Substitutions in a nanobody against an N-acetyltransferase domain-containing protein

The target was an N-acetyltransferase domain-containing protein, or possibly one domain of it. The site took in its N-terminal strand, a nearby helix, and the loop following another helix.

The target sequence was: METTLRPATANDLEGILAIVNHNILHSTALYDYNVKSMEYMQQWFTEKQEAGWPVIVADIKGKVAGYGTYGTFRTKDGYKYTVEHSVYVNEDYHGKGIGKMLLADLIVLAKKQGMHSMIAGIDAENKGSIEFHKKFGFREAGLLKEVGFKFNRWLDVVFMELHL

The starting binder was a nanobody of 119 residues, numbered sequentially rather than by an antibody scheme: QVQLQESGGGLVQAGGSLRLSCAASGFTSDPLGMGWYRQAPGKEREFVAWINSDDKPYYADSVKGRFTISRDNAKNTVYLQMNSLKPEDTAVYYCARWNAGFGPIRLYWGQGTQVTVSS

In silico complex, binder last:
Amino acid sequence: METTLRPATANDLEGILAIVNHNILHSTALYDYNVKSMEYMQQWFTEKQEAGWPVIVADIKGKVAGYGTYGTFRTKDGYKYTVEHSVYVNEDYHGKGIGKMLLADLIVLAKKQGMHSMIAGIDAENKGSIEFHKKFGFREAGLLKEVGFKFNRWLDVVFMELHL
Amino acid sequence: QVQLQESGGGLVQAGGSLRLSCAASGFTSDPLGMGWYRQAPGKEREFVAWINSDDKPYYADSVKGRFTISRDNAKNTVYLQMNSLKPEDTAVYYCARWNAGFGPIRLYWGQGTQVTVSS
């Protein structure tokens, strides 16, 4: 099964929304509580395009198998060369190396865009994601205890850093 | 003033071939990737083919084995060789270029070239 990495277009937003809402409802990868609408996704995509941040998709037979993006780490001007990334794989497509392909491509894009650092914020209990990021050269930069709250429990967040 | 100019479209009989070209001008940095999308009347614009900066090509399932994307960086041009054309390939074909100058990443589009495949 061949995976195509390409820029997202508006036609992909329905597939991206499905992935976002799955994670809102079922994981600690997103700390939102309420599912998003298509209107929200259209505005989100417009804002990415206006700011010049990439959104990429992994396309398998016309379906969005995963997506990746990066953008603002913090809004102050002194952070303008540091980005925070997001990579999500549709549950039906796990175990096919899609997350690795997406993150690798985002790292290349960030370097070519002139960014200096890439940050990942990861649930500290997600050892698989932490090890995944270490394989790309990310290092643990800090642990913030009990800064997230979801599913009626406090969550620790590990921040990991890659110098580009 | 960046521009993408497609050429090579036209009318062709089913089973025939066309070669599309897309010449880029005004860009100050190398592309992150280039490709082709198409839009038939009354339909959404759909992916056809993409080639990244590492020259690895990708194709929509509907065109695999029939279409070949390539590029000539010296001429700032991307090509789409379309063989074994079918009436279903009838569409306006748009060149797309993904570029980062210093700063933001943008997806640029050409004006399109009509491909019509008669049965």

Structures and outcomes alike came from computer predictions, with nothing measured in the laboratory. Each design was built on, and compared with, the best so far, which I will call the working design.

The first design put phenylalanine in place of Ile105 and glycine in place of Arg106, both in the binder's CDR3, and its predicted affinity was far lower. Ile105 had formed a backbone-to-backbone hydrogen bond with target Gly52 while resting against target Pro54, Leu109 and Gln113. Arg106 had hydrogen-bonded to the target backbone at Gln49 and Glu50. The altered binder could not be placed reliably, so its contacts were unknown.

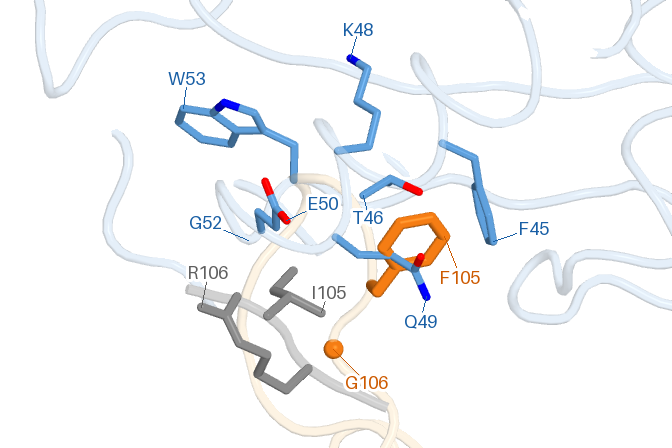
Phenylalanine in place of Ile105 and glycine in place of Arg106 are overlaid on the earlier pose near target Gln49, Glu50 and Gly52, with old side chains gray, new ones orange and target residues blue. Each close-up shows one of several predicted models, with close polar atoms joined by dashes; the text goes by what most predictions agree on, which may be fewer bonds.

Valine in place of Trp50 in CDR2, with tyrosine in place of Arg106, came out far behind in the prediction. Trp50 had lain against target Pro7, and proline rings often pair well with aromatic faces. Valine may have been too small for that role, but no dependable complex emerged, and neither substitution could be blamed alone.

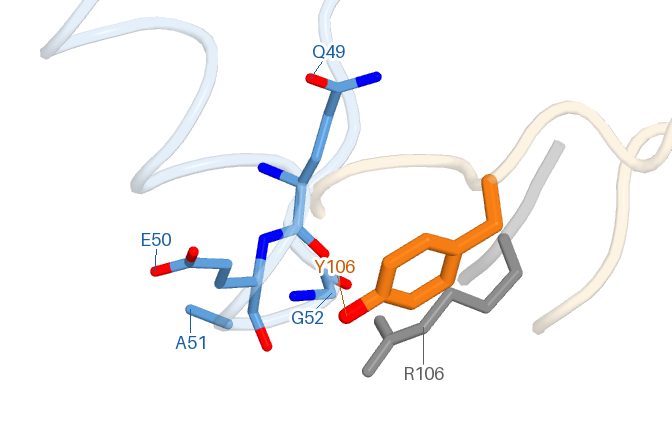
Tyrosine in place of Arg106 is overlaid on the earlier pose near target Gln49 and Glu50.

Phenylalanine in place of Ile105, now on its own, was computed to be highly unfavorable. This substitution was enough to leave the binding arrangement uncertain. The space beside target Pro54, Leu109 and Gln113 probably suited a compact, branched side chain better than a broad ring.

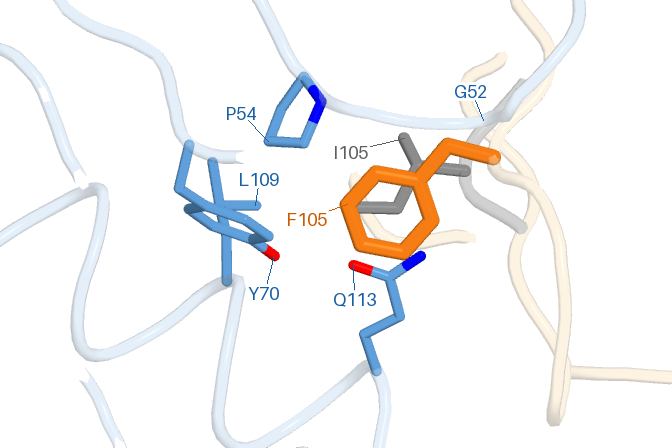
Phenylalanine in place of Ile105 is shown with target Pro54, Leu109 and Gln113.

Aspartate in place of Gly103, in CDR3, was predicted to be severely damaging. The glycine backbone had hydrogen-bonded to target Gln113, whereas the variant had no trustworthy placement. Glycine can adopt backbone angles that strain other residues, so the loop may have needed that freedom, although the added charge could also have mattered.

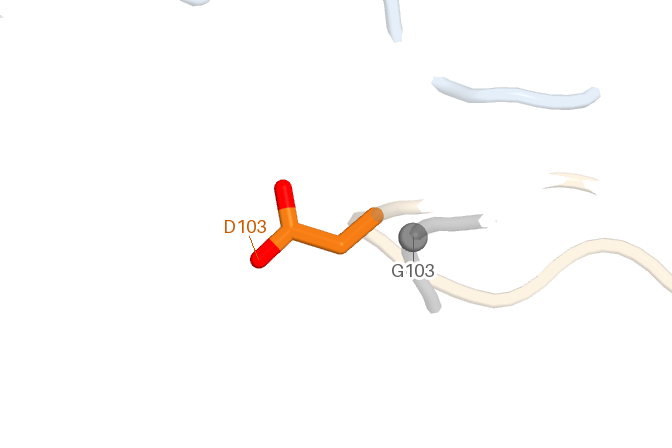
Aspartate in place of Gly103 is shown with no target residue near enough to draw.

A design with leucine in place of Asn52 in CDR2 and tyrosine in place of Ala100 in CDR3 was far inferior by the score. The original residues had only grazed target Leu5 and Lys112, respectively. Those slight contacts did not explain the loss, and the new complex was too uncertain to interpret.

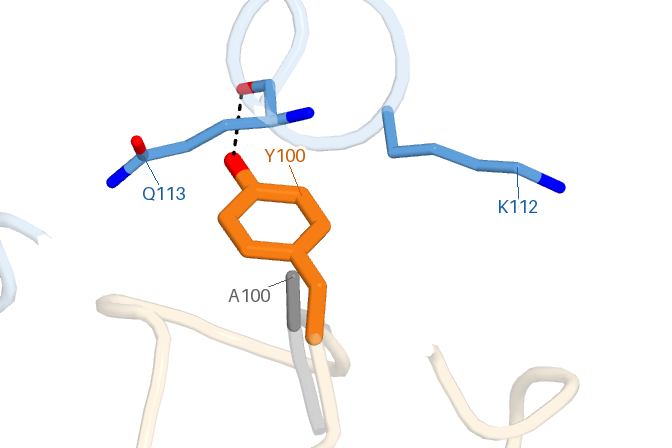
Tyrosine in place of Ala100 appears beside target Lys112 and Gln113.

With valine in place of Ser53 in CDR2 and leucine in place of Ala100, predicted affinity was far higher. Ser53 had hydrogen-bonded to target Lys112; valine instead nestled against Val108, Leu109 and Lys112 on the target helix. Leu100 reached target Gln113. Elsewhere, binder Tyr58 met target Leu5, and binder Asn52 gained a hydrogen bond to target Asp105, although binder Asp54 now sat near that same negative charge. Better nonpolar coverage of the helix plausibly explained the gain, which belonged to the pair. Both substitutions entered the working design.

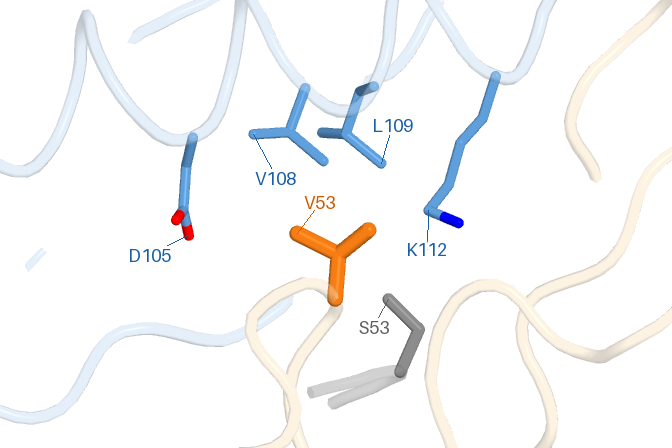
Valine in place of Ser53 is shown with target Val108, Leu109 and Lys112, the old binder overlaid on the new pose.

Aspartate in place of Leu100, with valine in place of Ile105, was computed to be strongly unfavorable. Both outgoing residues had leaned on target Gln113, and the variant could not be positioned with any certainty. It introduced a charge and shortened a nonpolar side chain, and either might have hurt.

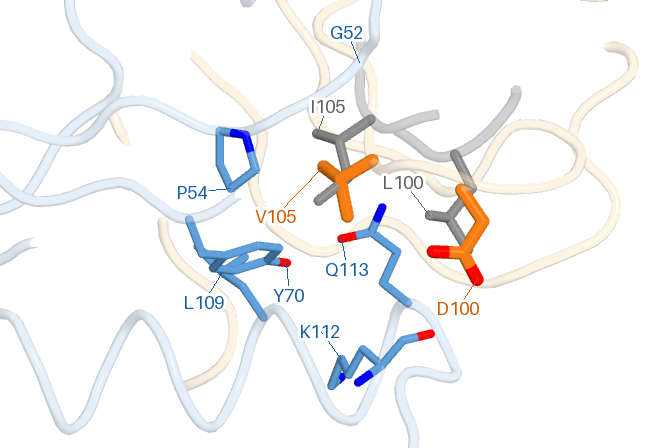
Aspartate in place of Leu100 and valine in place of Ile105 appear with target Pro54, Lys112 and Gln113.

Valine in place of Ile105 alone came out behind in the prediction, though less severely. It kept the backbone hydrogen bond to target Gly52 and the contact with target Gln113, but lost target Pro54. Isoleucine's extra carbon apparently supplied useful reach. The milder loss also suggested that Asp100 had added harm in the preceding design.

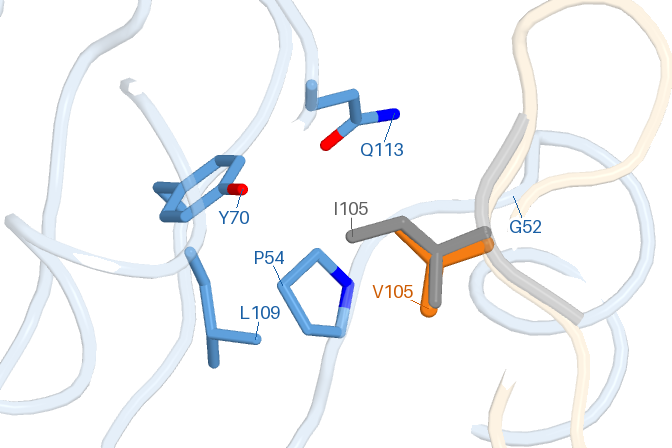
Valine in place of Ile105 is shown with target Gly52, Pro54 and Gln113.

Methionine in place of Trp98 and valine in place of Leu100, both in CDR3, were predicted to be tolerated, with little net change. Tryptophan had spanned target Pro7, Pro54, Ile56 and Leu109, of which methionine retained Pro7 and Leu109. Val100 merely brushed target Lys112 and Gln113. Perhaps in compensation, binder Tyr37 gained a hydrogen bond to the backbone of target Pro7, and binder Asp54 was no longer close to target Asp105. The working design stayed as it was.

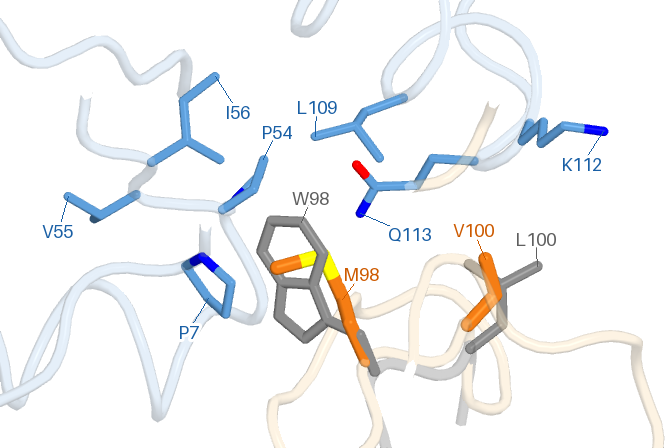
Methionine in place of Trp98 and valine in place of Leu100 appear with target Pro7, Pro54, Leu109 and Gln113.

Valine in place of Trp50, with leucine in place of Ile105, gave a much lower predicted affinity. Trp50 had covered target Arg6 and Pro7, and Ile105 had met target Pro54 and Gln113; no reliable arrangement replaced those contacts. Losing the aromatic ring or moving the branch point at position 105 could each have been responsible.

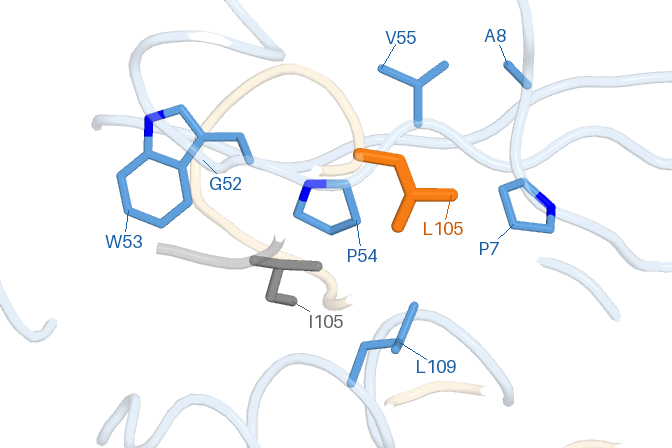
Leucine in place of Ile105 is overlaid on the earlier pose near target Gly52, Pro54 and Leu109.

Serine in place of Asn52, with arginine in place of Pro104 in CDR3, was predicted to be advantageous. Proline had contacted target Gly52, and arginine extended that contact to target Ala51. Serine gave up asparagine's contact with target Leu5 and its hydrogen bond to target Asp105, while binder Val53 lost target Val108 and Leu109. However, the like charges of binder Asp54 and target Asp105 also separated. That relief and arginine's wider reach may have outweighed the losses. Both substitutions were carried forward.

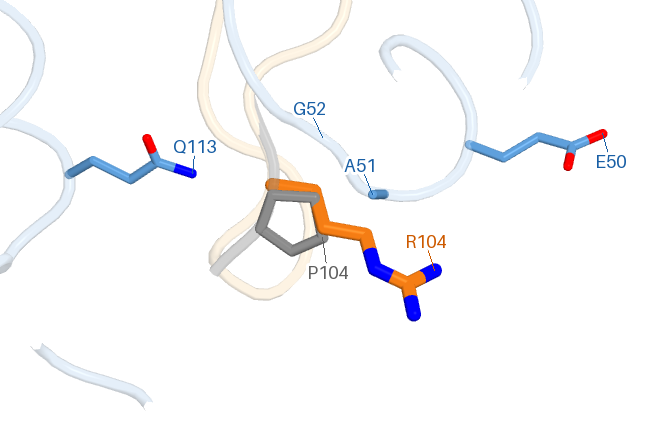
Arginine in place of Pro104 is shown with target Ala51 and Gly52.

Leucine in place of Asp54, in CDR2, was superior by the score. Aspartate had made no lasting contact, whereas leucine settled against target Ala104 and Val108. Its neighbor Val53 regained target Val108 and Leu109 and added Asp105, although binder Tyr58 lost target Thr3. A nonpolar side chain seemed a better match than an acid for a hydrophobic patch bordered by a negative charge. This became the working design.

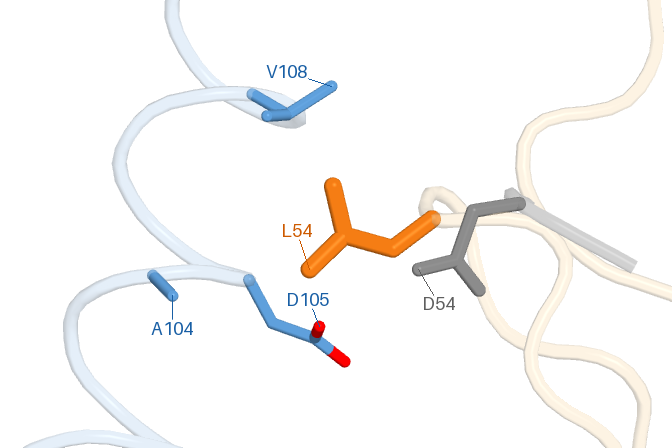
Leucine in place of Asp54 appears with target Ala104, Asp105 and Val108.

Asparagine in place of Arg106 left predicted affinity about the same. By this stage the arginine had no consistent partner, and asparagine only skimmed target Gln49, so little seemed to be at stake there. The substitution was not kept.

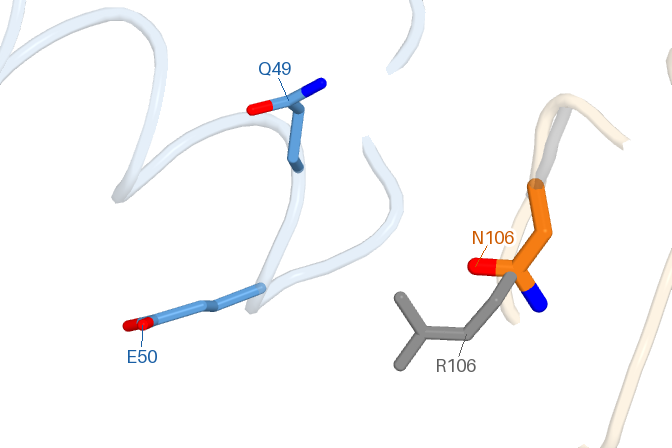
Asparagine in place of Arg106 is shown with target Gln49 and Glu50.

Tyrosine in place of Leu54, with asparagine in place of Arg104, fell far behind in the prediction. Tyrosine kept target Val108 but lost Ala104, and asparagine kept target Gly52 but lost Ala51. Binder Val53 also parted from target Asp105, Val108 and Leu109. New contacts from binder Arg106, Leu107 and Trp109 did not compensate. The bulkier ring may have disturbed the fit against the helix, though neither substitution was tried alone.

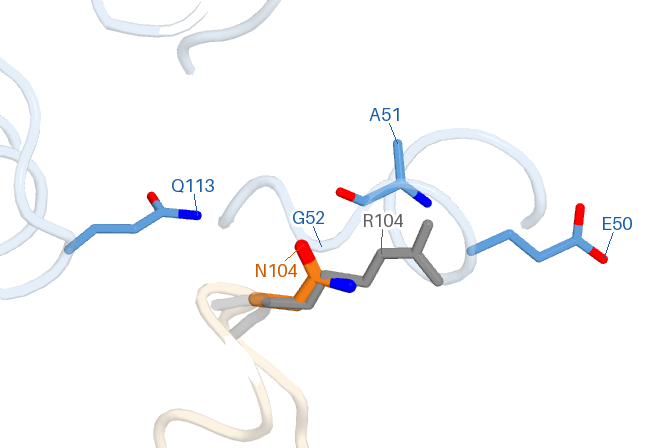
Asparagine in place of Arg104 appears beside target Ala51 and Gly52.

Asparagine in place of Ser52, with lysine in place of Arg106, was computed to be roughly neutral. Asparagine restored the hydrogen bond to target Asp105, while lysine, like arginine, found no regular partner. Binder Leu54 lost target Ala104, and binder Tyr58 exchanged target Met101 for Thr3, possibly offsetting the bond. Neither substitution was kept.

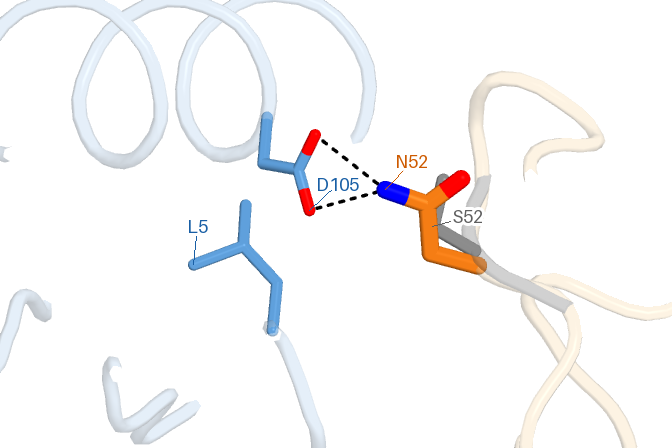
Asparagine in place of Ser52 is shown with target Leu5 and Asp105.

The best design overall therefore carried Ser52, Val53, Leu54, Leu100 and Arg104. Its interface was modelled with confidence, and it came out far ahead of the start in the prediction.

Its sequence was: QVQLQESGGGLVQAGGSLRLSCAASGFTSDPLGMGWYRQAPGKEREFVAWISVLDKPYYADSVKGRFTISRDNAKNTVYLQMNSLKPEDTAVYYCARWNLGFGRIRLYWGQGTQVTVSS

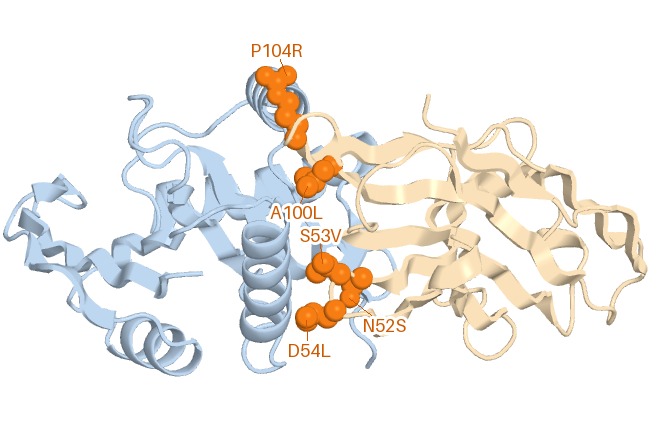
The whole final complex is shown with the target pale blue, the binder pale orange and side chains that differ from the start as orange spheres.

Against this target, the predictions favored aliphatic side chains along the helix from target Ala104 to Gln113, supplied by binder Val53, Leu54 and Leu100 alongside the unchanged Leu32. In CDR3 they favored keeping Gly103 and Ile105, with their backbone hydrogen bonds and isoleucine's reach to target Pro54. Arginine at binder position 104 looked useful, though it was only assessed in paired substitutions. Binder Phe47, Trp50 and Tyr58 covered the target's N-terminal strand with aromatic rings, but their individual contributions were not isolated.

Binder positions 52, 98 and 106 allowed some latitude: serine or asparagine at 52, tryptophan or methionine at 98, and arginine, lysine or asparagine at 106. The predictions argued against aspartate at 54, 103 and probably 100, and against phenylalanine or valine at 105. On paired evidence alone, they also suggested caution with valine at 50, leucine at 105 and tyrosine at 54 or 100.